The target is an antiterminator Q family protein from Hafnia, possibly a single domain of it.

Target sequence: MRDIQKVLDMWGAWVASDSNGVDWPRVAAGFKGITPPPRKSRQQCCDDDGIAIDTAVGRLKNHNYDSYELLILYYVLRVPFRKIGKMKHCSDTHICKRIQAAEGFIDGCLAMAGITLELDC

Starting minibinder sequence: SRLFRLSISFGHALRIHEVIDRKAAELRRRSTSGRARRKIRRYRRRLRELKAEMERLVKEIDEVKNQ

Predicted structure:
Amino acid sequence: MRDIQKVLDMWGAWVASDSNGVDWPRVAAGFKGITPPPRKSRQQCCDDDGIAIDTAVGRLKNHNYDSYELLILYYVLRVPFRKIGKMKHCSDTHICKRIQAAEGFIDGCLAMAGITLELDC
Amino acid sequence: SRLFRLSISFGHALRIHEVIDRKAAELRRRSTSGRARRKIRRYRRRLRELKAEMERLVKEIDEVKNQ
């Protein structure tokens, strides 16, 4: 049985880990903060795992963009449920439930593809 | 809100592009097998898709900023 929260936490750290974020000329100067510096104690998945997990996240993005955004906010940017709730005018309990549904979607994608991650060991 | 969403998608696409570009270069240096060549071709296809996505996002971000 896969620990999908651990999977997504390690994927999120992996996405966020590059402090050398690209400085696109003028495109997102005021919004470059969406790629925060890596947290010092966050465990990252390997690149092969990250790419596999990210493929499932891309399927969620196409299926339900709002759910994808929640995974980025919580797992990549480490925005707590309470702050996400304030941003979206929802309770933190509602945000938690929506994130749990998104987690189930990713877990289902990985299961259907028969994907075994290195972190599963 | 919309500009924030576009910026998230852009940052995410950029990060994945950087990783796959590095993986393709590493694999090219390490192996010349047919299996490696097929994997590099798949990586390059995904890199083209990510670049196209980032170009679309740049245009949308510019449009939002001009409103």

All structures and binding effects described here are computed predictions, not measurements.

The predicted verdict on S7W+H12T+R15W is greatly reduced binding. In the starting design, our first template, binder H12 hydrogen-bonds to target D54 and Y68, R15 bonds to target W14, V15 and S17, and S7 only grazes target F31. The variant cannot be placed reliably on the target. Losing the polar anchors is a likely cause, but the mutations cannot be judged separately.

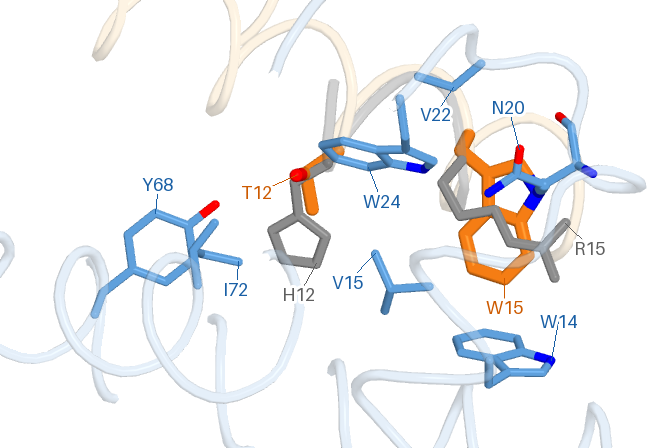
R15W and H12T near target W14, V15, Y68 and I72, with old side chains in gray, new ones in orange and target residues in blue. Each close-up shows one of several predicted models, with close polar atoms joined by dashes; the description keeps to bonds found in a majority of the models.

The R5D+I8Y+I16S variant is predicted to lose much of its affinity, and it too lacks a reliable placement. Binder R5 forms salt bridges with target D66 and E69, which aspartate would be expected to repel. The other mutations add bulk against target I72 and remove nonpolar surface beside target W14. Any of these could matter.

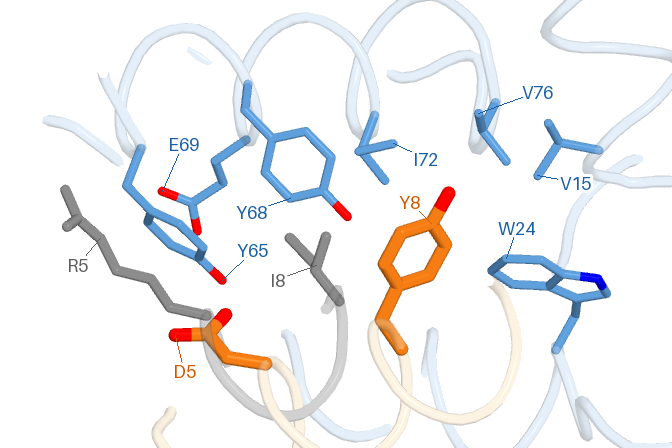
I8Y and R5D with target Y65, Y68, E69 and I72.

Introducing I16K sharply decreases the binder's computed affinity. I16, on the binder's first helix, rests against target W14 and D54. Lysine might seem a natural partner for the aspartate, yet no dependable complex emerges. We can infer that this site prefers a compact hydrophobic group to a long, charged one.

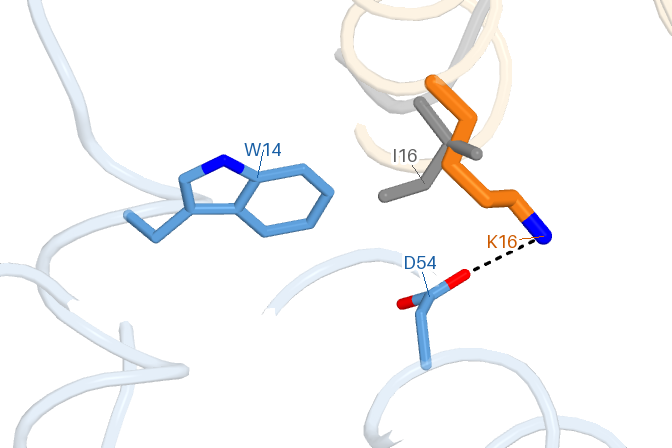
I16K beside target W14 and D54.

With L14V in place, the binder is expected to bind about as well as before. Both side chains touch V22 in a target loop, so the smaller one seems sufficient. The template stays as it is.

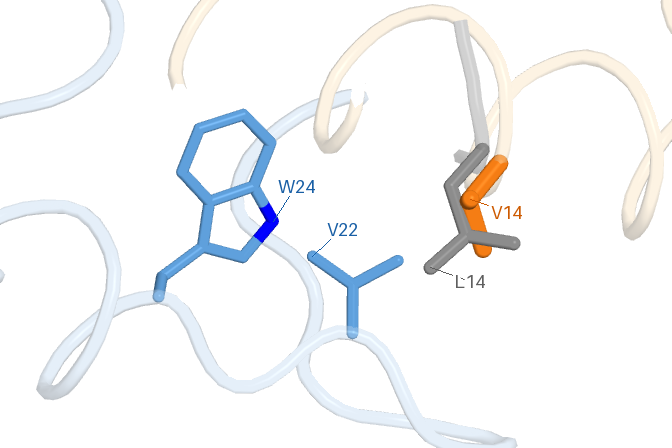
L14V with target V22 and W24.

With S7F+H12E+V19R, the binder appears in the model to bind far less tightly, and its position is uncertain. Glutamate at binder position 12 would put a negative charge near target D54, while arginine at 19 replaces a small hydrophobic contact with target W14 and D47. H12 has again been replaced in a heavy loss, though never on its own.

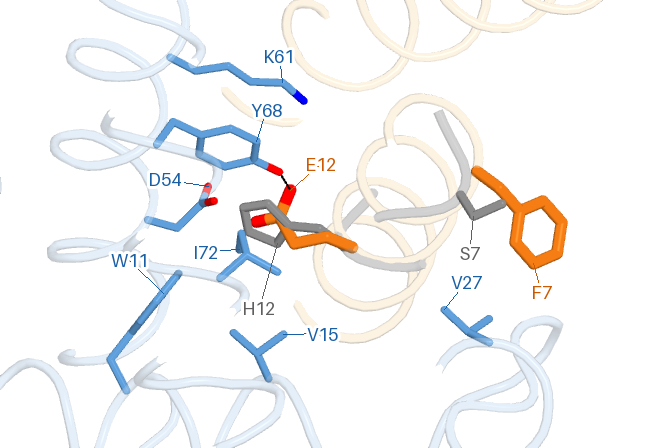
H12E and S7F with target V27, D54, Y68 and I72.

For S7L+E18I+V19L, the predicted verdict is improved binding, and this variant becomes the template. Binder L7 reaches target R26 and G30, where serine made little contact. I18 brushes target G21 and V22, and L19 keeps the contact with target W14 while leaving D47. Added hydrophobic surface may outweigh the lost bond from binder R15 to the backbone of target W14, although this round cannot divide the credit.

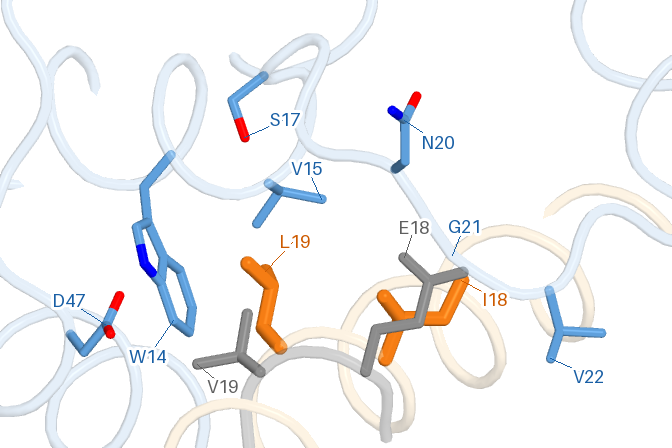
V19L and E18I with target W14, G21, V22 and D47.

The F4G variant loses affinity in the prediction. Binder F4 lies against target I34, L73 and M87, whereas glycine only skims target G30 and F31. Removing the ring probably leaves this hydrophobic patch uncovered, and glycine also tends to destabilize helices.

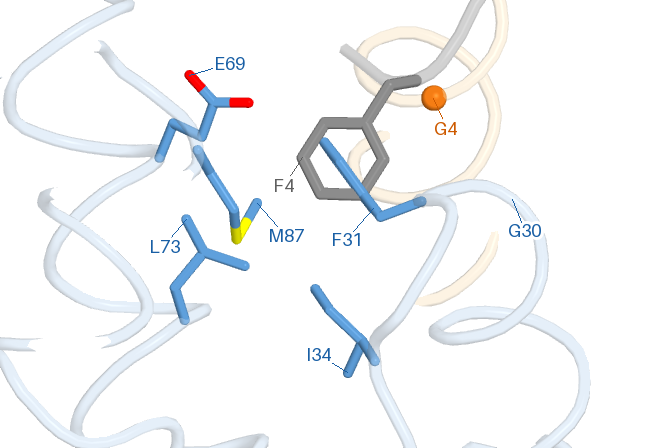
F4G with target G30, F31, I34, L73 and M87.

Introducing F10Y increases the computed affinity, and the mutation joins the template. Binder F10 touches target W24 and V27, but the tyrosine has no persistent partner on the target. The contacts do not explain this gain.

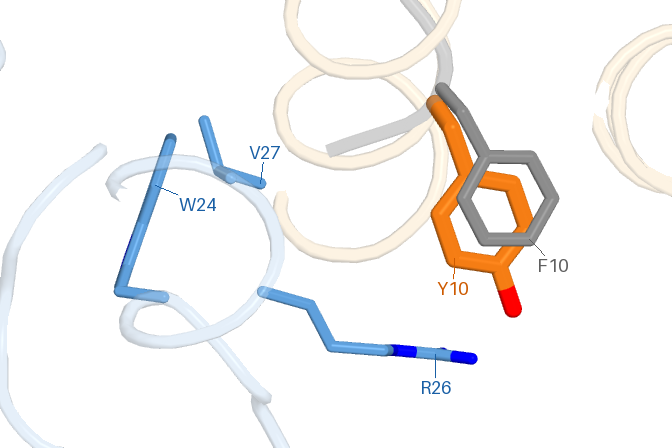
F10Y near target W24, R26 and V27.

With S9T+R15K+I16L in place, the binder is expected to bind less well. Binder T9 retains the hydrogen bond to target Y65, and L16 still meets target W14 and D54. K15 keeps arginine's bonds to the backbone of target V15 and S17 but loses the additional bond to S17. Binder R5 also comes close to the like charge of target K88. No single cause stands out.

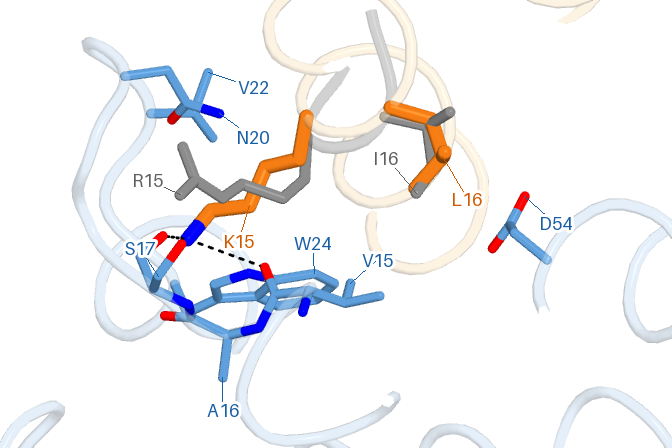
R15K and I16L with target V15, S17, W24 and D54.

With I16L alone, the binder appears less tightly bound in the model, so this mutation could account for the previous loss. Leucine touches the same target residues, W14 and D54, but neighboring binder R15 loses its packing against target V15. Since both leucine and lysine fall short, isoleucine's branched shape probably matters as well as its hydrophobicity.

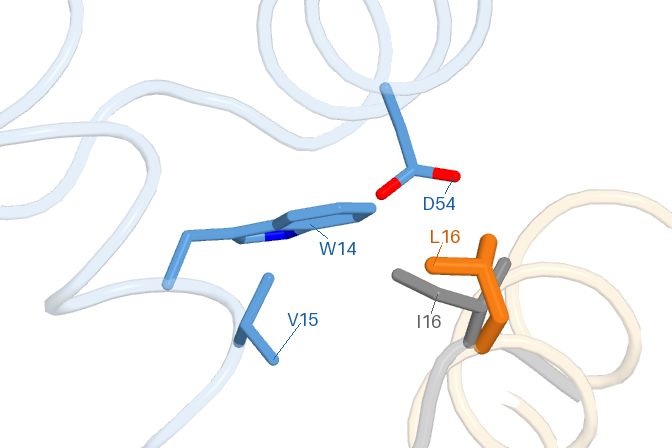
I16L with target W14, V15 and D54.

The computed verdict on R15E+Y43D is greatly reduced binding. The binder adopts a different orientation, in which E15 has left target V15 and S17 and hydrogen-bonds to target Y68, close to the negative D54. On the binder's second helix, D43 gives up tyrosine's contact with target I51. Both new carboxylates seem ill suited to this acidic surface.

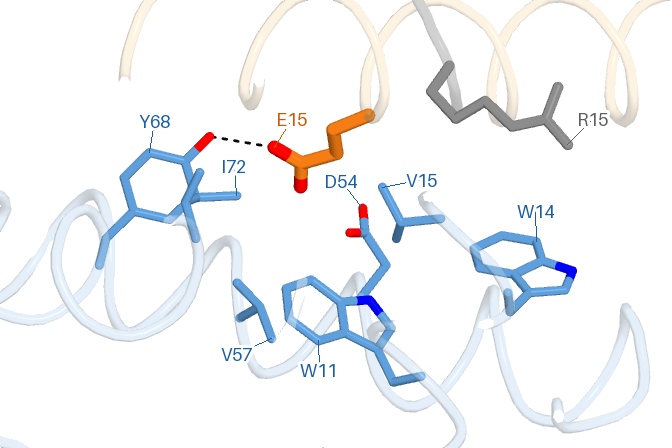
R15E with target V15, D54 and Y68.

The S9T+K23R variant gains predicted affinity and becomes the template. Binder T9 bonds to target Y65 as serine did. R23, like lysine, lies along target D47 and I51 and forms a salt bridge with D48. Arginine's broader charged group may pair better, but the partners are unchanged and neither mutation is tested alone, so the reason remains open.

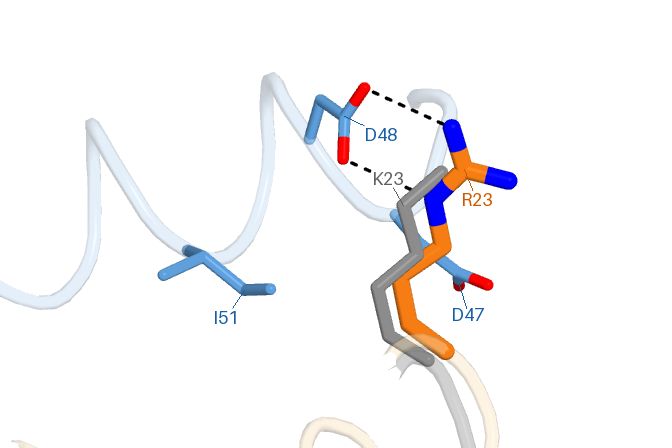
K23R with target D47, D48 and I51.

Introducing R46L leaves the computed affinity essentially unchanged. Binder R46 makes a salt bridge with target D54 and a hydrogen bond with T55, while leucine merely brushes target I51. A salt bridge can add little overall, perhaps because both charges must shed water to form it. The template keeps R46.

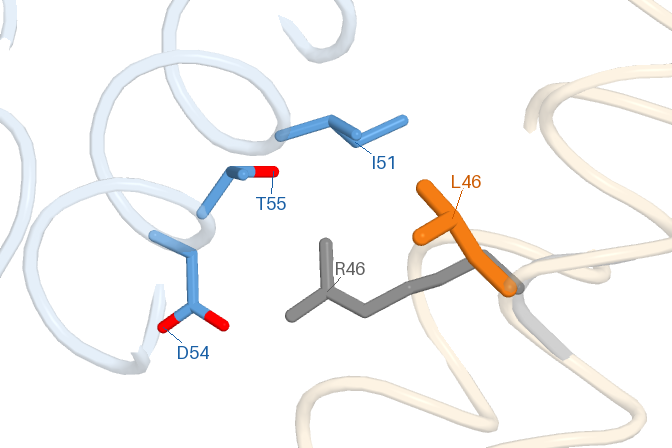
R46L with target I51, D54 and T55.

With R15K+L19E+E26Y in place, the binder is expected to bind far worse. Binder K15 still bonds to target S17 and S19 but loses arginine's backbone hydrogen bonds. E19 stays against target W14 and bonds to S19, yet sits near the like charge of D47. Y26 removes a similar repulsion with target D47 without finding a lasting contact. Any benefit there seems to be outweighed by the other changes.

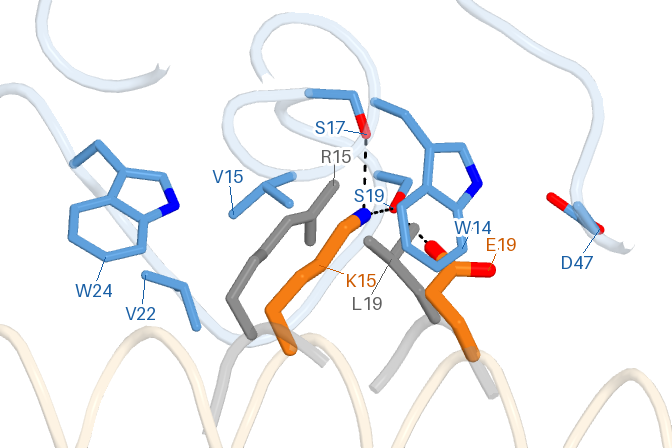
R15K and L19E with target W14, V15, S17, S19 and D47.

With I18M, the binder appears about as tightly bound in the model. Binder I18 rests on G21 in a target loop, and methionine just reaches target D23. This light contact seems to contribute little, and the template retains isoleucine.

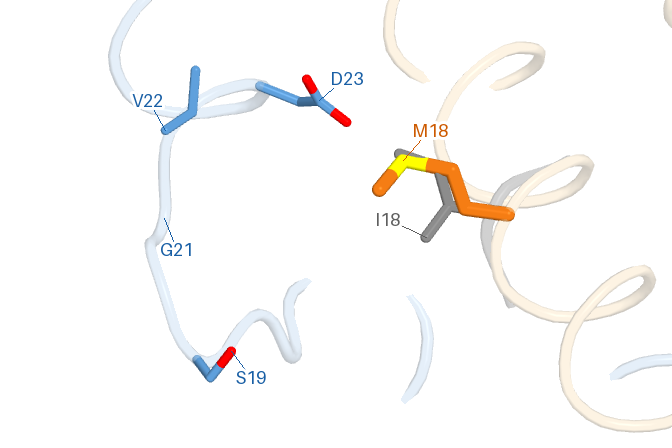
I18M with target G21, V22 and D23.

The predicted verdict on L19V is greatly reduced binding. Valine still touches target W14, but contacts disappear along the helix: binder F4 leaves target M87, R15 loses its bond to the backbone of target S17, and R23 leaves target I51. Leucine's longer reach may seat the whole helix. This reversal suggests that V19L contributed to the earlier joint gain, although the template has changed since then.

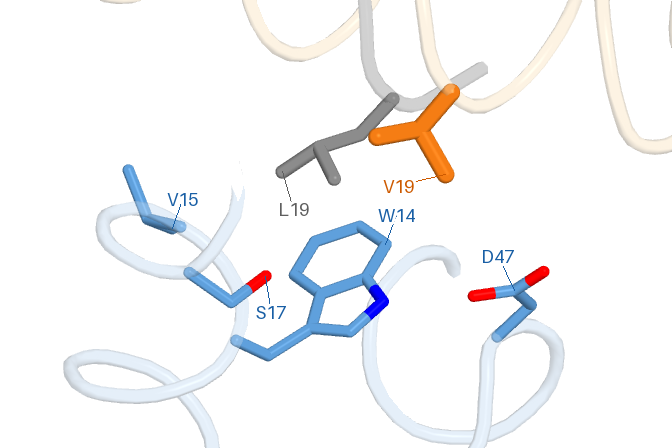
L19V with target W14, V15, S17 and D47.

The F4V+I8Q variant loses predicted affinity. In the template, binder F4 contacts target G30, F31 and M87, and I8 contacts target F31, E69 and I72. V4 only grazes target A28 and A29, and Q8 lies against A28. Binder H12 also loses target I72. A smaller residue and a polar one together appear unable to hold this largely hydrophobic region.

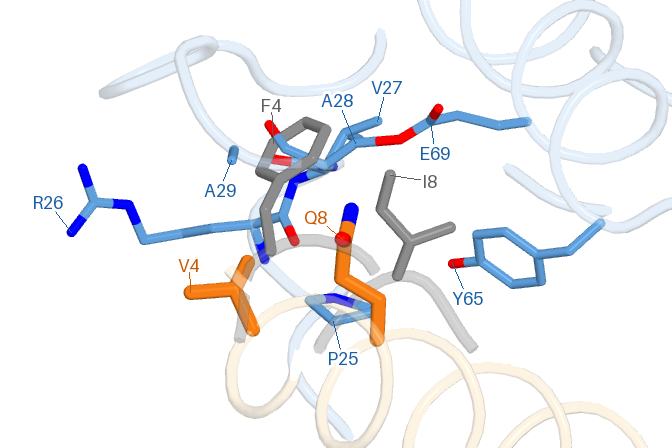
I8Q and F4V with target A28, A29, Y65 and E69.

Introducing L7R+K39R+E53Q leaves the modelled affinity about the same, and none of these mutations is carried forward. Binder R7 touches target V27, where leucine skimmed G30, and R39 preserves the salt bridge with target D48. Q53 gives up the salt bridge with target K61. These positions seem tolerant, though gains and losses could be cancelling.

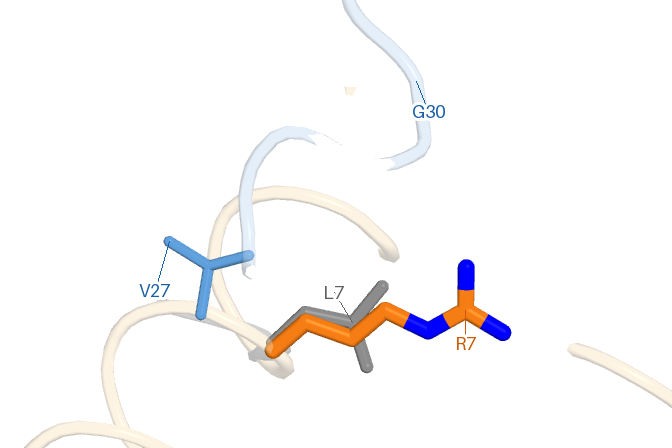
L7R with target V27 and G30.

With I8F+E53Q in place, the binder is expected to bind much worse. Binder F8 keeps target F31 and I72 and adds W24 and V27, but binder F4 loses target M87, R15 loses a bond to target S17, and R22 loses its salt bridge with target D47. Q53 hydrogen-bonds to target K61. Since E53Q was tolerated in the previous combination, the bulky ring is the likelier cause, perhaps by displacing the helix.

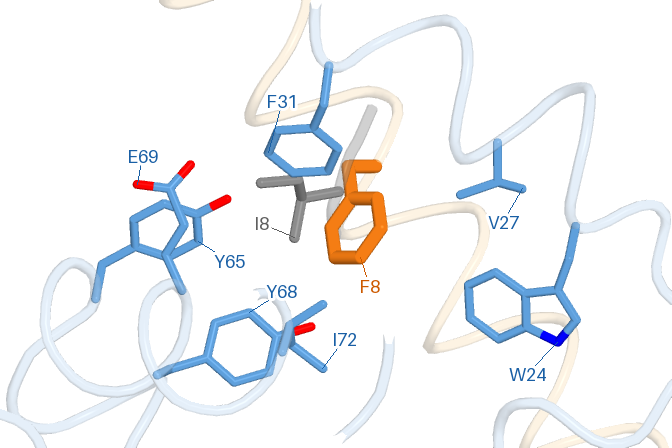
I8F with target W24, V27, F31, E69 and I72.

The best design overall carries S7L+S9T+F10Y+E18I+L19 in place of V19, together with K23R. It is predicted to bind far better than the starting design, and its interface is modelled with confidence.

Final sequence: SRLFRLLITYGHALRIHILIDRRAAELRRRSTSGRARRKIRRYRRRLRELKAEMERLVKEIDEVKNQ

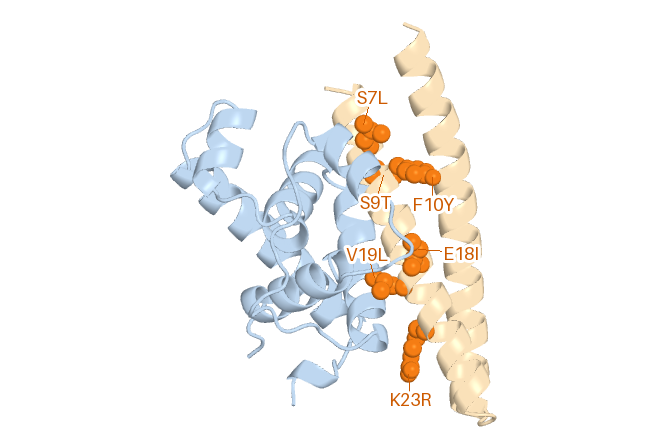
The final complex, with the target in pale blue, the binder in pale orange and side chains that differ from the start as orange spheres.

The predictions favor a first helix whose hydrophobic side chains fit the target closely. The clearest preferences, shown by single mutations, are phenylalanine at binder position 4 near target F31 and M87, and isoleucine at 16 and leucine at 19 against target W14. Isoleucine also appears to suit position 8, by target F31 and I72, although that evidence comes from combinations. Tyrosine is favored at 10, for reasons the contacts do not reveal.

Around these, the favored design keeps H12 bonded to target D54 and Y68, R15 bonded to target V15, S17 and S19, and a hydroxyl at 9 for target Y65. Positive side chains meet the target's acidic residues: binder R5 pairs with D66 and E69, R22 with D47, and R23 and K39 with D48. Binder positions 14, 18 and 46 tolerate the substitutions tried, and 7 and 53 probably have some freedom too.

The predictions argue against shrinking binder positions 4 or 19 and against replacing I16, even with leucine. With less certainty, they also discourage an aromatic ring at 8, replacing H12 or R15, and adding negative charges that face the target's acidic patches.